A glutamine within reach of both a binder loop and a binder helix marked the edge of a leucine-rich site on the target, a type II secretion system protein GspE N-terminal domain-containing protein from Hydrogenobacter.

Target sequence: MKDADIIKELIRRNKIRKEDVETFLREKNKDESILLFLVRKGIMSEDEALEFSQDLLMSQEDVKTKDILIDEGVLLEDRYLLYRVKDSTYAVPYSHIRTLELKGKTVVIYTGGIERITIPLKDEETARSLFDQILLNIERLYIR

Starting 63-residue minibinder: SISFDEAVDAVNVQLAFGGSRDRLEVALRVLERWERANEREGDEERVRVVRSLMRQVRRQLRQ

Predicted complex (target, then binder):
Amino acid sequence: MKDADIIKELIRRNKIRKEDVETFLREKNKDESILLFLVRKGIMSEDEALEFSQDLLMSQEDVKTKDILIDEGVLLEDRYLLYRVKDSTYAVPYSHIRTLELKGKTVVIYTGGIERITIPLKDEETARSLFDQILLNIERLYIR
Amino acid sequence: SISFDEAVDAVNVQLAFGGSRDRLEVALRVLERWERANEREGDEERVRVVRSLMRQVRRQLRQ
Repeated sequence: MKDADIIKELIRRNKIRKEDVETFLREKNKDESILLFLVRKGIMSEDEALEFSQDLLMSQEDVKTKDILIDEGVLLEDRYLLYRVKDSTYAVPYSHIRTLELKGKTVVIYTGGIERITIPLKDEETARSLFDQILLNIERLYIR
Repeated sequence: SISFDEAVDAVNVQLAFGGSRDRLEVALRVLERWERANEREGDEERVRVVRSLMRQVRRQLRQ
């Protein structure tokens, strides 16, 4: 199953052809990394394998972070975030964020009103991930 | 999302072909998350695999 998922994605991205895969997979050792095998057979270059593997790792980082944040009540949309706590849901447009504070396991959002939105997370890594993601979404508002 | 085996494969590619410092740092963060997940599930074999890969990534980051 592992190799099939990678192969499907590579075919989808036009990095390899389906007919080449069937021929070469018979030659792959069971314990051999599929990406390293494809480089060894000349089907992928080292740079292509580095780029694809980086895309996989980045997708894992992004998806895993989103799942954790959803469990903590946070949903990041393109132009705003949603924060659900108890029976309330806050919608915070990124354009309304004046100051963003990272304090241990807590992200604090200041929108210029009297109240601030305090989002406690389960650990410092999760809080840093949320802080960084909000910053990226703020920056995206200004990139053309 | 990617599976554990896909993550291991991707890290091995970075190690084998000399991923940049930025790429190796991403790999390390992904490995740290898999370490915690496998510890929670009690999968000691996968934890050992992850820790071995983390040591290799850290070694390359120090070069």

That glutamine, Q60, hydrogen-bonded to the backbone of binder I2. The binder's first helix lay against target L35, L36, L50 and S53, and its second against L57, M58 and E61. All structures and binding effects were computed, and none was measured experimentally. Each mutant was compared with the template, the best design up to that point.

## Mutant 1

D to N at position 5 neutralized a first-helix residue resting against target K2. The binder's predicted affinity was essentially unchanged from the template's. Asparagine kept the contact, suggesting that this charge was dispensable.

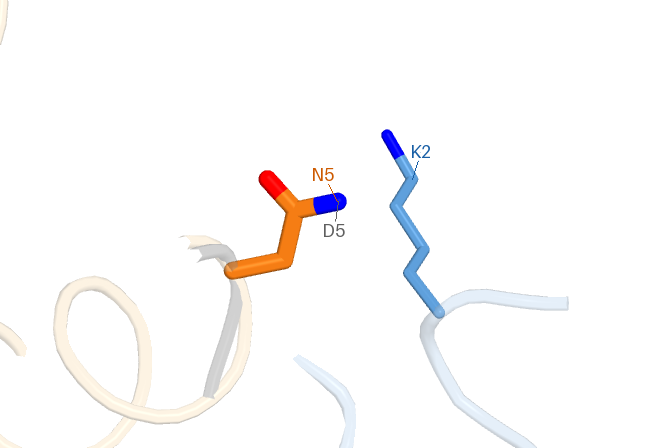
D to N at position 5 beside target K2, with the old side chain gray and overlaid on the new pose, the new one orange and the target residue blue. The close-ups each come from a single predicted structure, whose polar contacts are dashed; the text counts only contacts that most of the models share.

## Mutant 2

A to I at position 7 enlarged a first-helix residue that grazed target L57. The mutant was predicted to bind like the template. Isoleucine reached target Q60, but binder I2 lost its hydrogen bond there, possibly cancelling any gain.

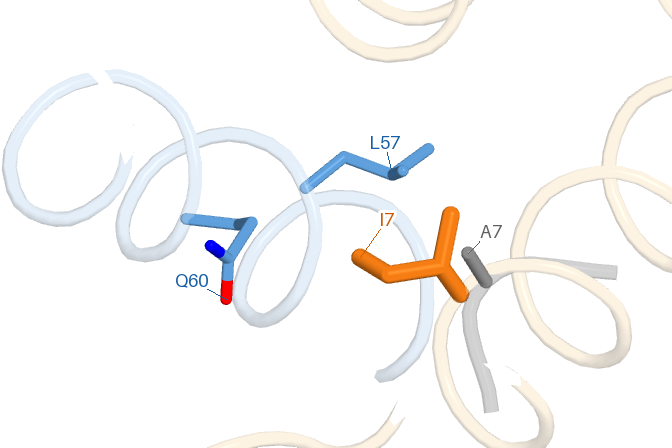
A to I at position 7, with target L57 and Q60.

## Mutant 3

D to R at position 22 and W to F at position 34 altered the second helix, where the aspartate lacked a stable partner and the tryptophan brushed target Q60. This mutant was expected to bind more tightly and became the template. Arginine lay against target L135 and L136, phenylalanine settled on Q60, and binder R29 gained a salt bridge to target D132. Either substitution could have been responsible.

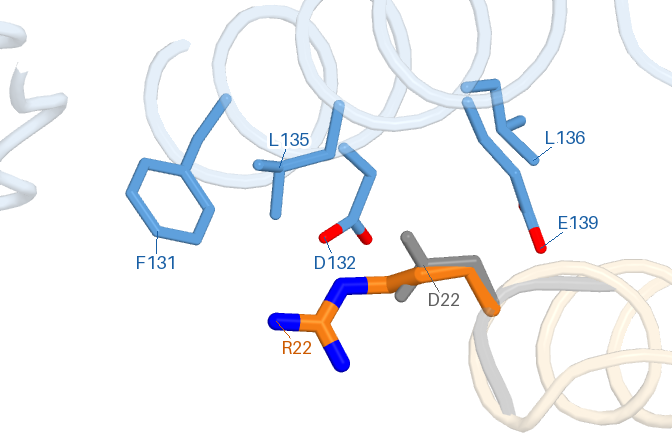
D to R at position 22, overlaid on the new pose, with target D132, L135 and L136.

## Mutant 4

E to Q at position 6 and R to Q at position 33 removed two charges. The first-helix glutamate had contacted target I6, while the second-helix arginine skimmed Q60 and E61. The pair appeared beneficial to modelled binding and was carried forward. Binder Q6 retained its contact and Q33 hydrogen-bonded to target Q60, a plausible source of the gain, though not isolated here.

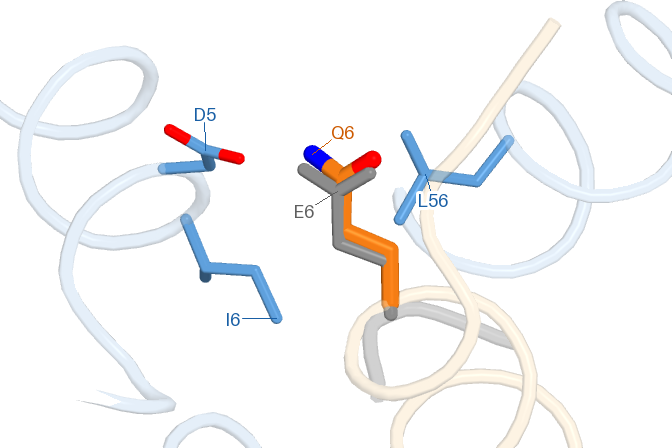
E to Q at position 6, with target D5, I6 and L56.

## Mutant 5

A to V at position 16 added bulk where the first helix lightly touched target L36. Predicted binding was about unchanged. Valine met the leucine more fully, apparently to little advantage.

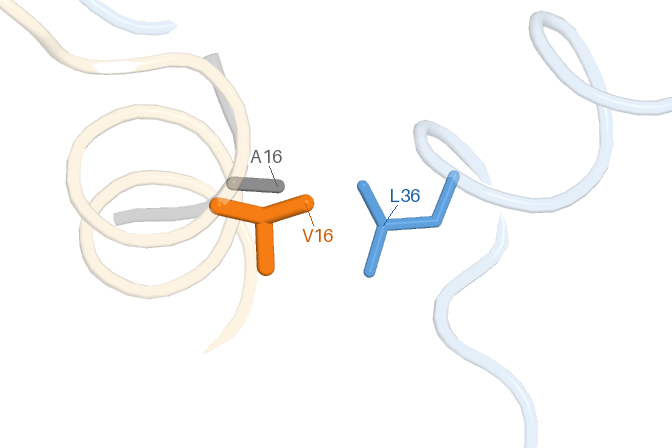
A to V at position 16, with target L36.

## Mutant 6

F to Y at position 17 accompanied R to N at position 22. The first-helix phenylalanine covered target L36, V39, E46 and L50, whereas the arginine had no lasting contact in this template. The mutant bound like the template in the predictions. Tyrosine covered the same patch and asparagine remained free, suggesting that the hydroxyl was tolerated and the arginine inessential.

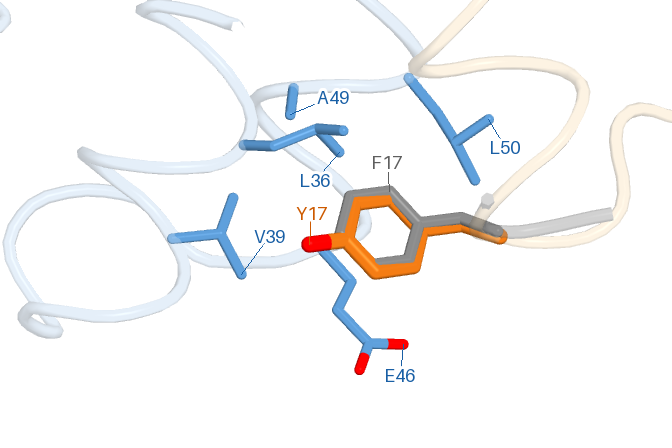
F to Y at position 17, with target L36, V39, E46 and L50.

## Mutant 7

D to V at position 5 and D to K at position 9 replaced two first-helix acids. The former touched target K2; the latter sat against I6, near D3, and hydrogen-bonded to S33. The mutant was expected to bind far less tightly and was set aside. It could not be placed reliably on the target. Losing the S33 bond and bringing positive charge toward K2 might both have contributed.

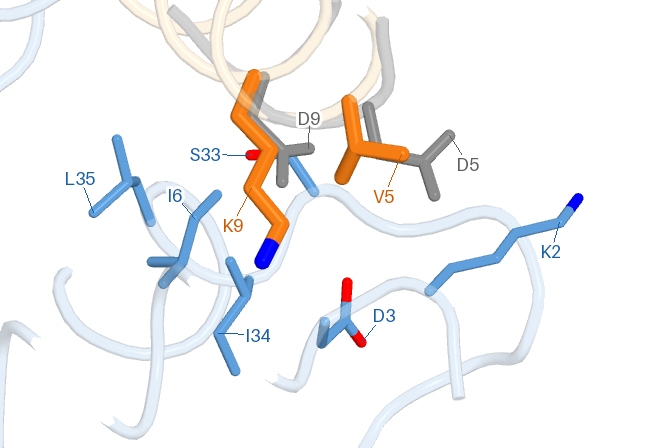
D to V at position 5 and D to K at position 9, laid onto the template's pose, with target K2, D3, I6 and S33.

## Mutant 8

D to N at position 5 was combined with A to M at position 7, replacing residues that contacted target K2 and grazed L57, respectively. The pair appeared inconsequential for computed binding. Asparagine stayed against K2, while methionine found no consistent partner and probably added little buried surface.

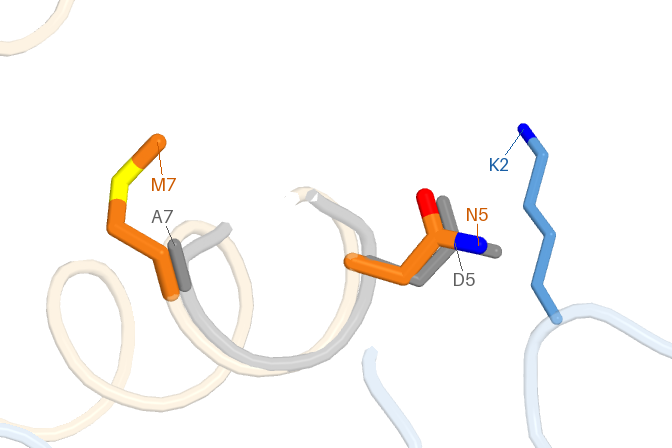
D to N at position 5 and A to M at position 7, with target K2.

## Mutant 9

S to Q at position 1 lengthened the terminal residue, which skimmed target Q60. The binder remained level with the template in predicted affinity. Glutamine only brushed target Q60 and V63, consistent with a peripheral position.

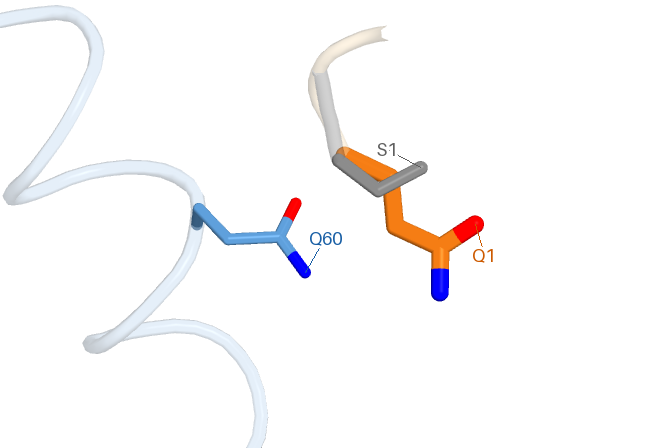
S to Q at position 1, with target Q60.

## Mutant 10

F to M at position 17 exchanged the ring over target L36, V39, E46 and L50 for a flexible chain. The mutant was modelled as binding like the template. Methionine retained all but L36, and binder D9 gained contact with target L35. An aromatic ring therefore seemed unnecessary.

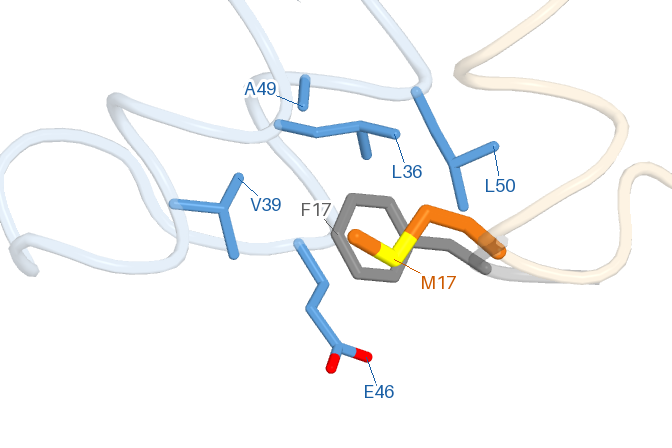
F to M at position 17, with target L36, V39, E46 and L50.

## Mutant 11

F to M at position 17, over the same patch, was paired with R to S at position 23, where the second helix contacted target Q54. The mutant was expected to bind about as tightly as the template. Methionine kept the ring's partners, while serine scarcely reached target Q54 and L136. New bonds from binder D9 to the target I34 backbone and from binder R22 to target D132 may have compensated.

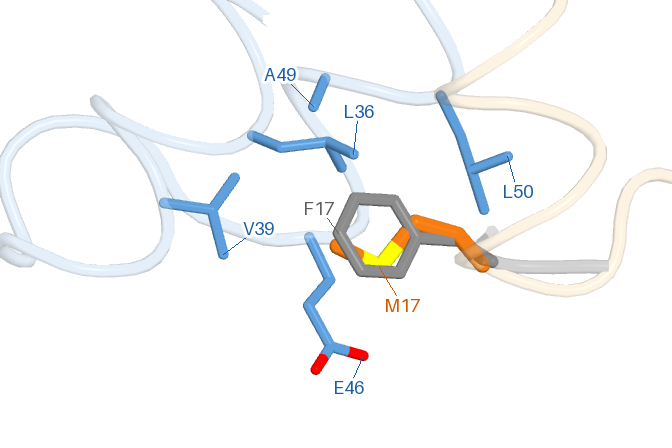
F to M at position 17 in the double mutant, with target L36, V39, E46 and L50.

## Mutant 12

F to L at position 17 put a branched aliphatic chain where the ring met target L36, V39, E46 and L50. The substitution appeared beneficial to predicted binding and entered the template. Leucine kept all but V39, and binder D9 gained a hydrogen bond to the target I34 backbone. The compact side chain may have seated the helix better, although that bond had also formed in mutant 11 without a net gain.

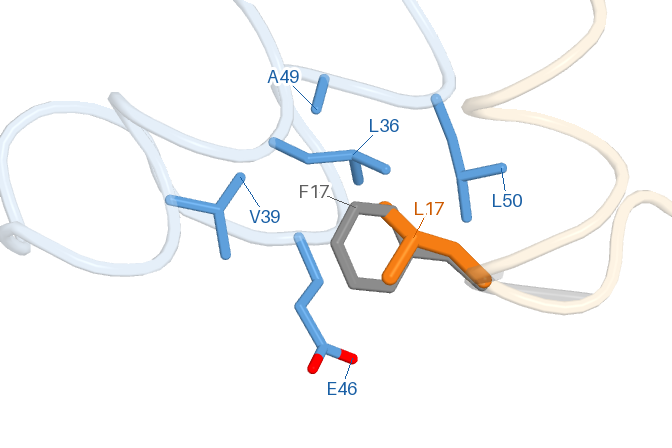
F to L at position 17, with target L36, V39, E46 and L50.

## Mutant 13

A to V at position 27 enlarged a second-helix residue just touching target L57. Predicted binding was impaired, and the template stood. Valine still only grazed L57, but the binder shifted and its D9 lost contact with target I6 and the bond to I34. The extra bulk probably disturbed how the helices sat, despite new contacts elsewhere.

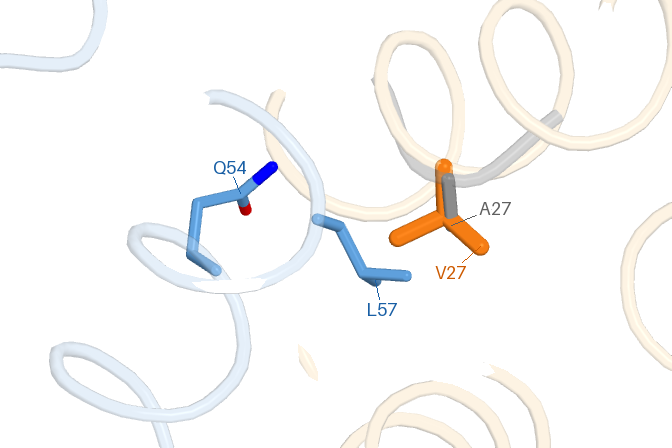
A to V at position 27, overlaid on the new pose, with target Q54 and L57.

## Mutant 14

Q to E at position 6 restored the starting residue where glutamine rested on target D5 and I6. The mutant was predicted to bind better and became the template. Glutamate kept both contacts while placing like charge near target D5, so the contacts did not explain the gain. The result implied that mutant 4 had owed its advantage to position 33.

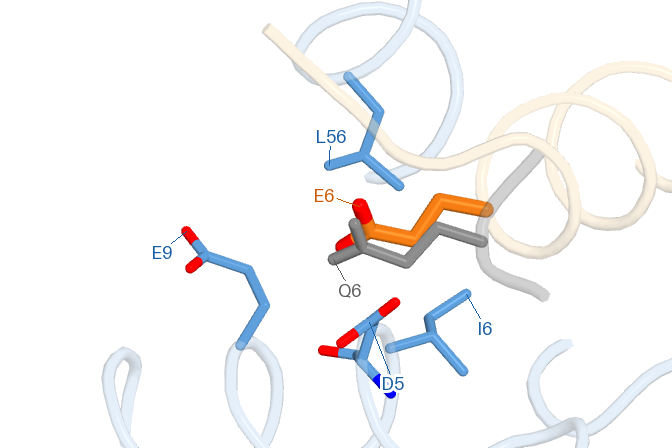
Q to E at position 6, with target D5, I6, E9 and L56.

## Mutant 15

V to L at position 26 and F to I at position 34 changed the second helix, where valine contacted target L57 and M58 and phenylalanine contacted Q60. The mutant was expected to bind less tightly and was dropped. Leucine additionally reached target E61 and L136, but isoleucine lost Q60. Either that loss or crowding at position 26 could have outweighed the added contacts.

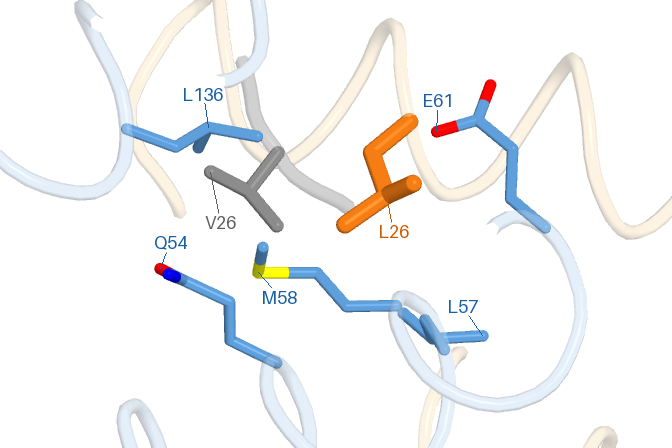
V to L at position 26, with target L57, M58, E61 and L136.

## Mutant 16

D to H at position 9 replaced the aspartate that hydrogen-bonded to target S33 and the I34 backbone. The substitution appeared detrimental to modelled binding and was not kept. Histidine lay against target I6, S33, I34 and L35 but formed neither bond, suggesting that packing could not replace the carboxylate's polar interactions.

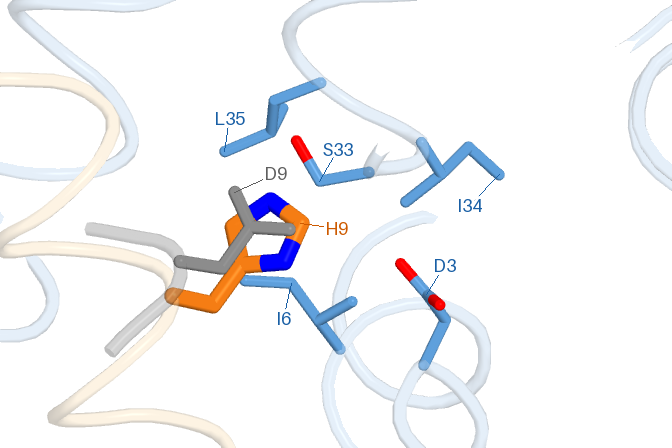
D to H at position 9, with target I6, S33, I34 and L35.

## Mutant 17

I to S at position 2 shortened the loop residue that rested on target L56 and Q60 and made a backbone hydrogen bond to the latter. The binder was impaired in predicted affinity, and the template was retained. Serine only grazed target D5, and binder positions 2, 3 and 33 all lost their hydrogen bonds to the target. Isoleucine had probably anchored the loop.

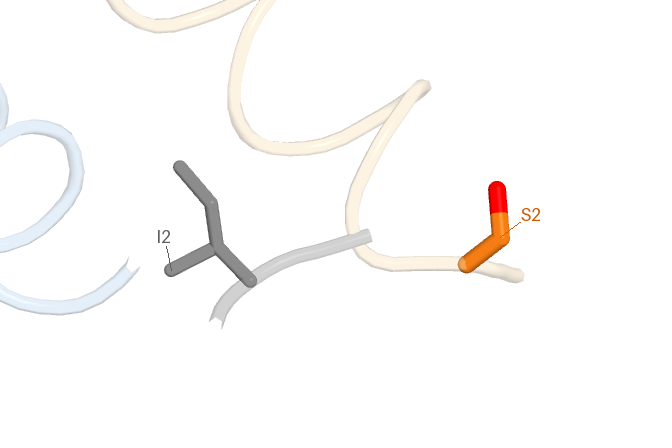
I to S at position 2, with the old binder overlaid on the new pose.

## What the predictions favored

The best design was mutant 14: SISFDEAVDAVNVQLALGGSRRRLEVALRVLEQFERANEREGDEERVRVVRSLMRQVRRQLRQ

It carried F to L at position 17, D to R at position 22, R to Q at position 33 and W to F at position 34. Its interface was confidently modelled, and it was predicted to bind far better than the start.

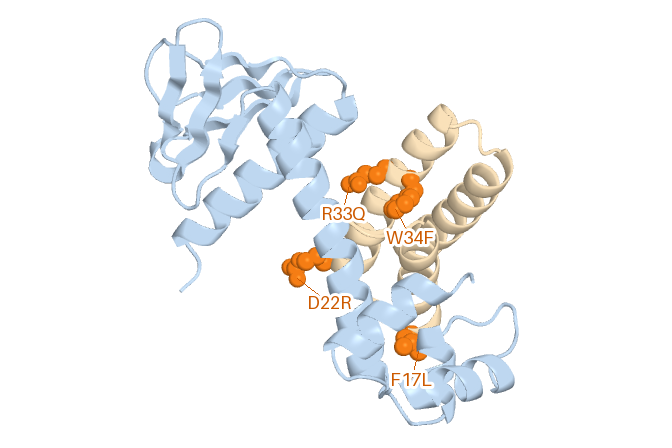
The final complex, with the target pale blue, the binder pale orange and side chains differing from the start as orange spheres.

The predictions favored a hydrophobic center bordered by hydrogen bonds. Binder A10, V13, L17, V26 and V30 covered the target's leucine-rich surface, with binder Q14 bonding to target S53 and binder R29 pairing with target E61, although of these only position 17 was varied alone. There, leucine outperformed aromatic residues and methionine. Around target Q60, the preferred binder had a hydrophobic isoleucine at position 2 and, on evidence from paired substitutions, a hydrogen-bonding glutamine at 33 and phenylalanine at 34. Acidic side chains were favored at positions 6 and 9 despite nearby target acids.

Larger side chains at positions 1, 7 and 16 brought no predicted benefit, and arginine at 22 seemed optional. The predictions argued against serine at position 2, histidine at 9 and valine at 27, against leucine at 26 combined with isoleucine at 34, and most strongly against valine at 5 combined with lysine at 9.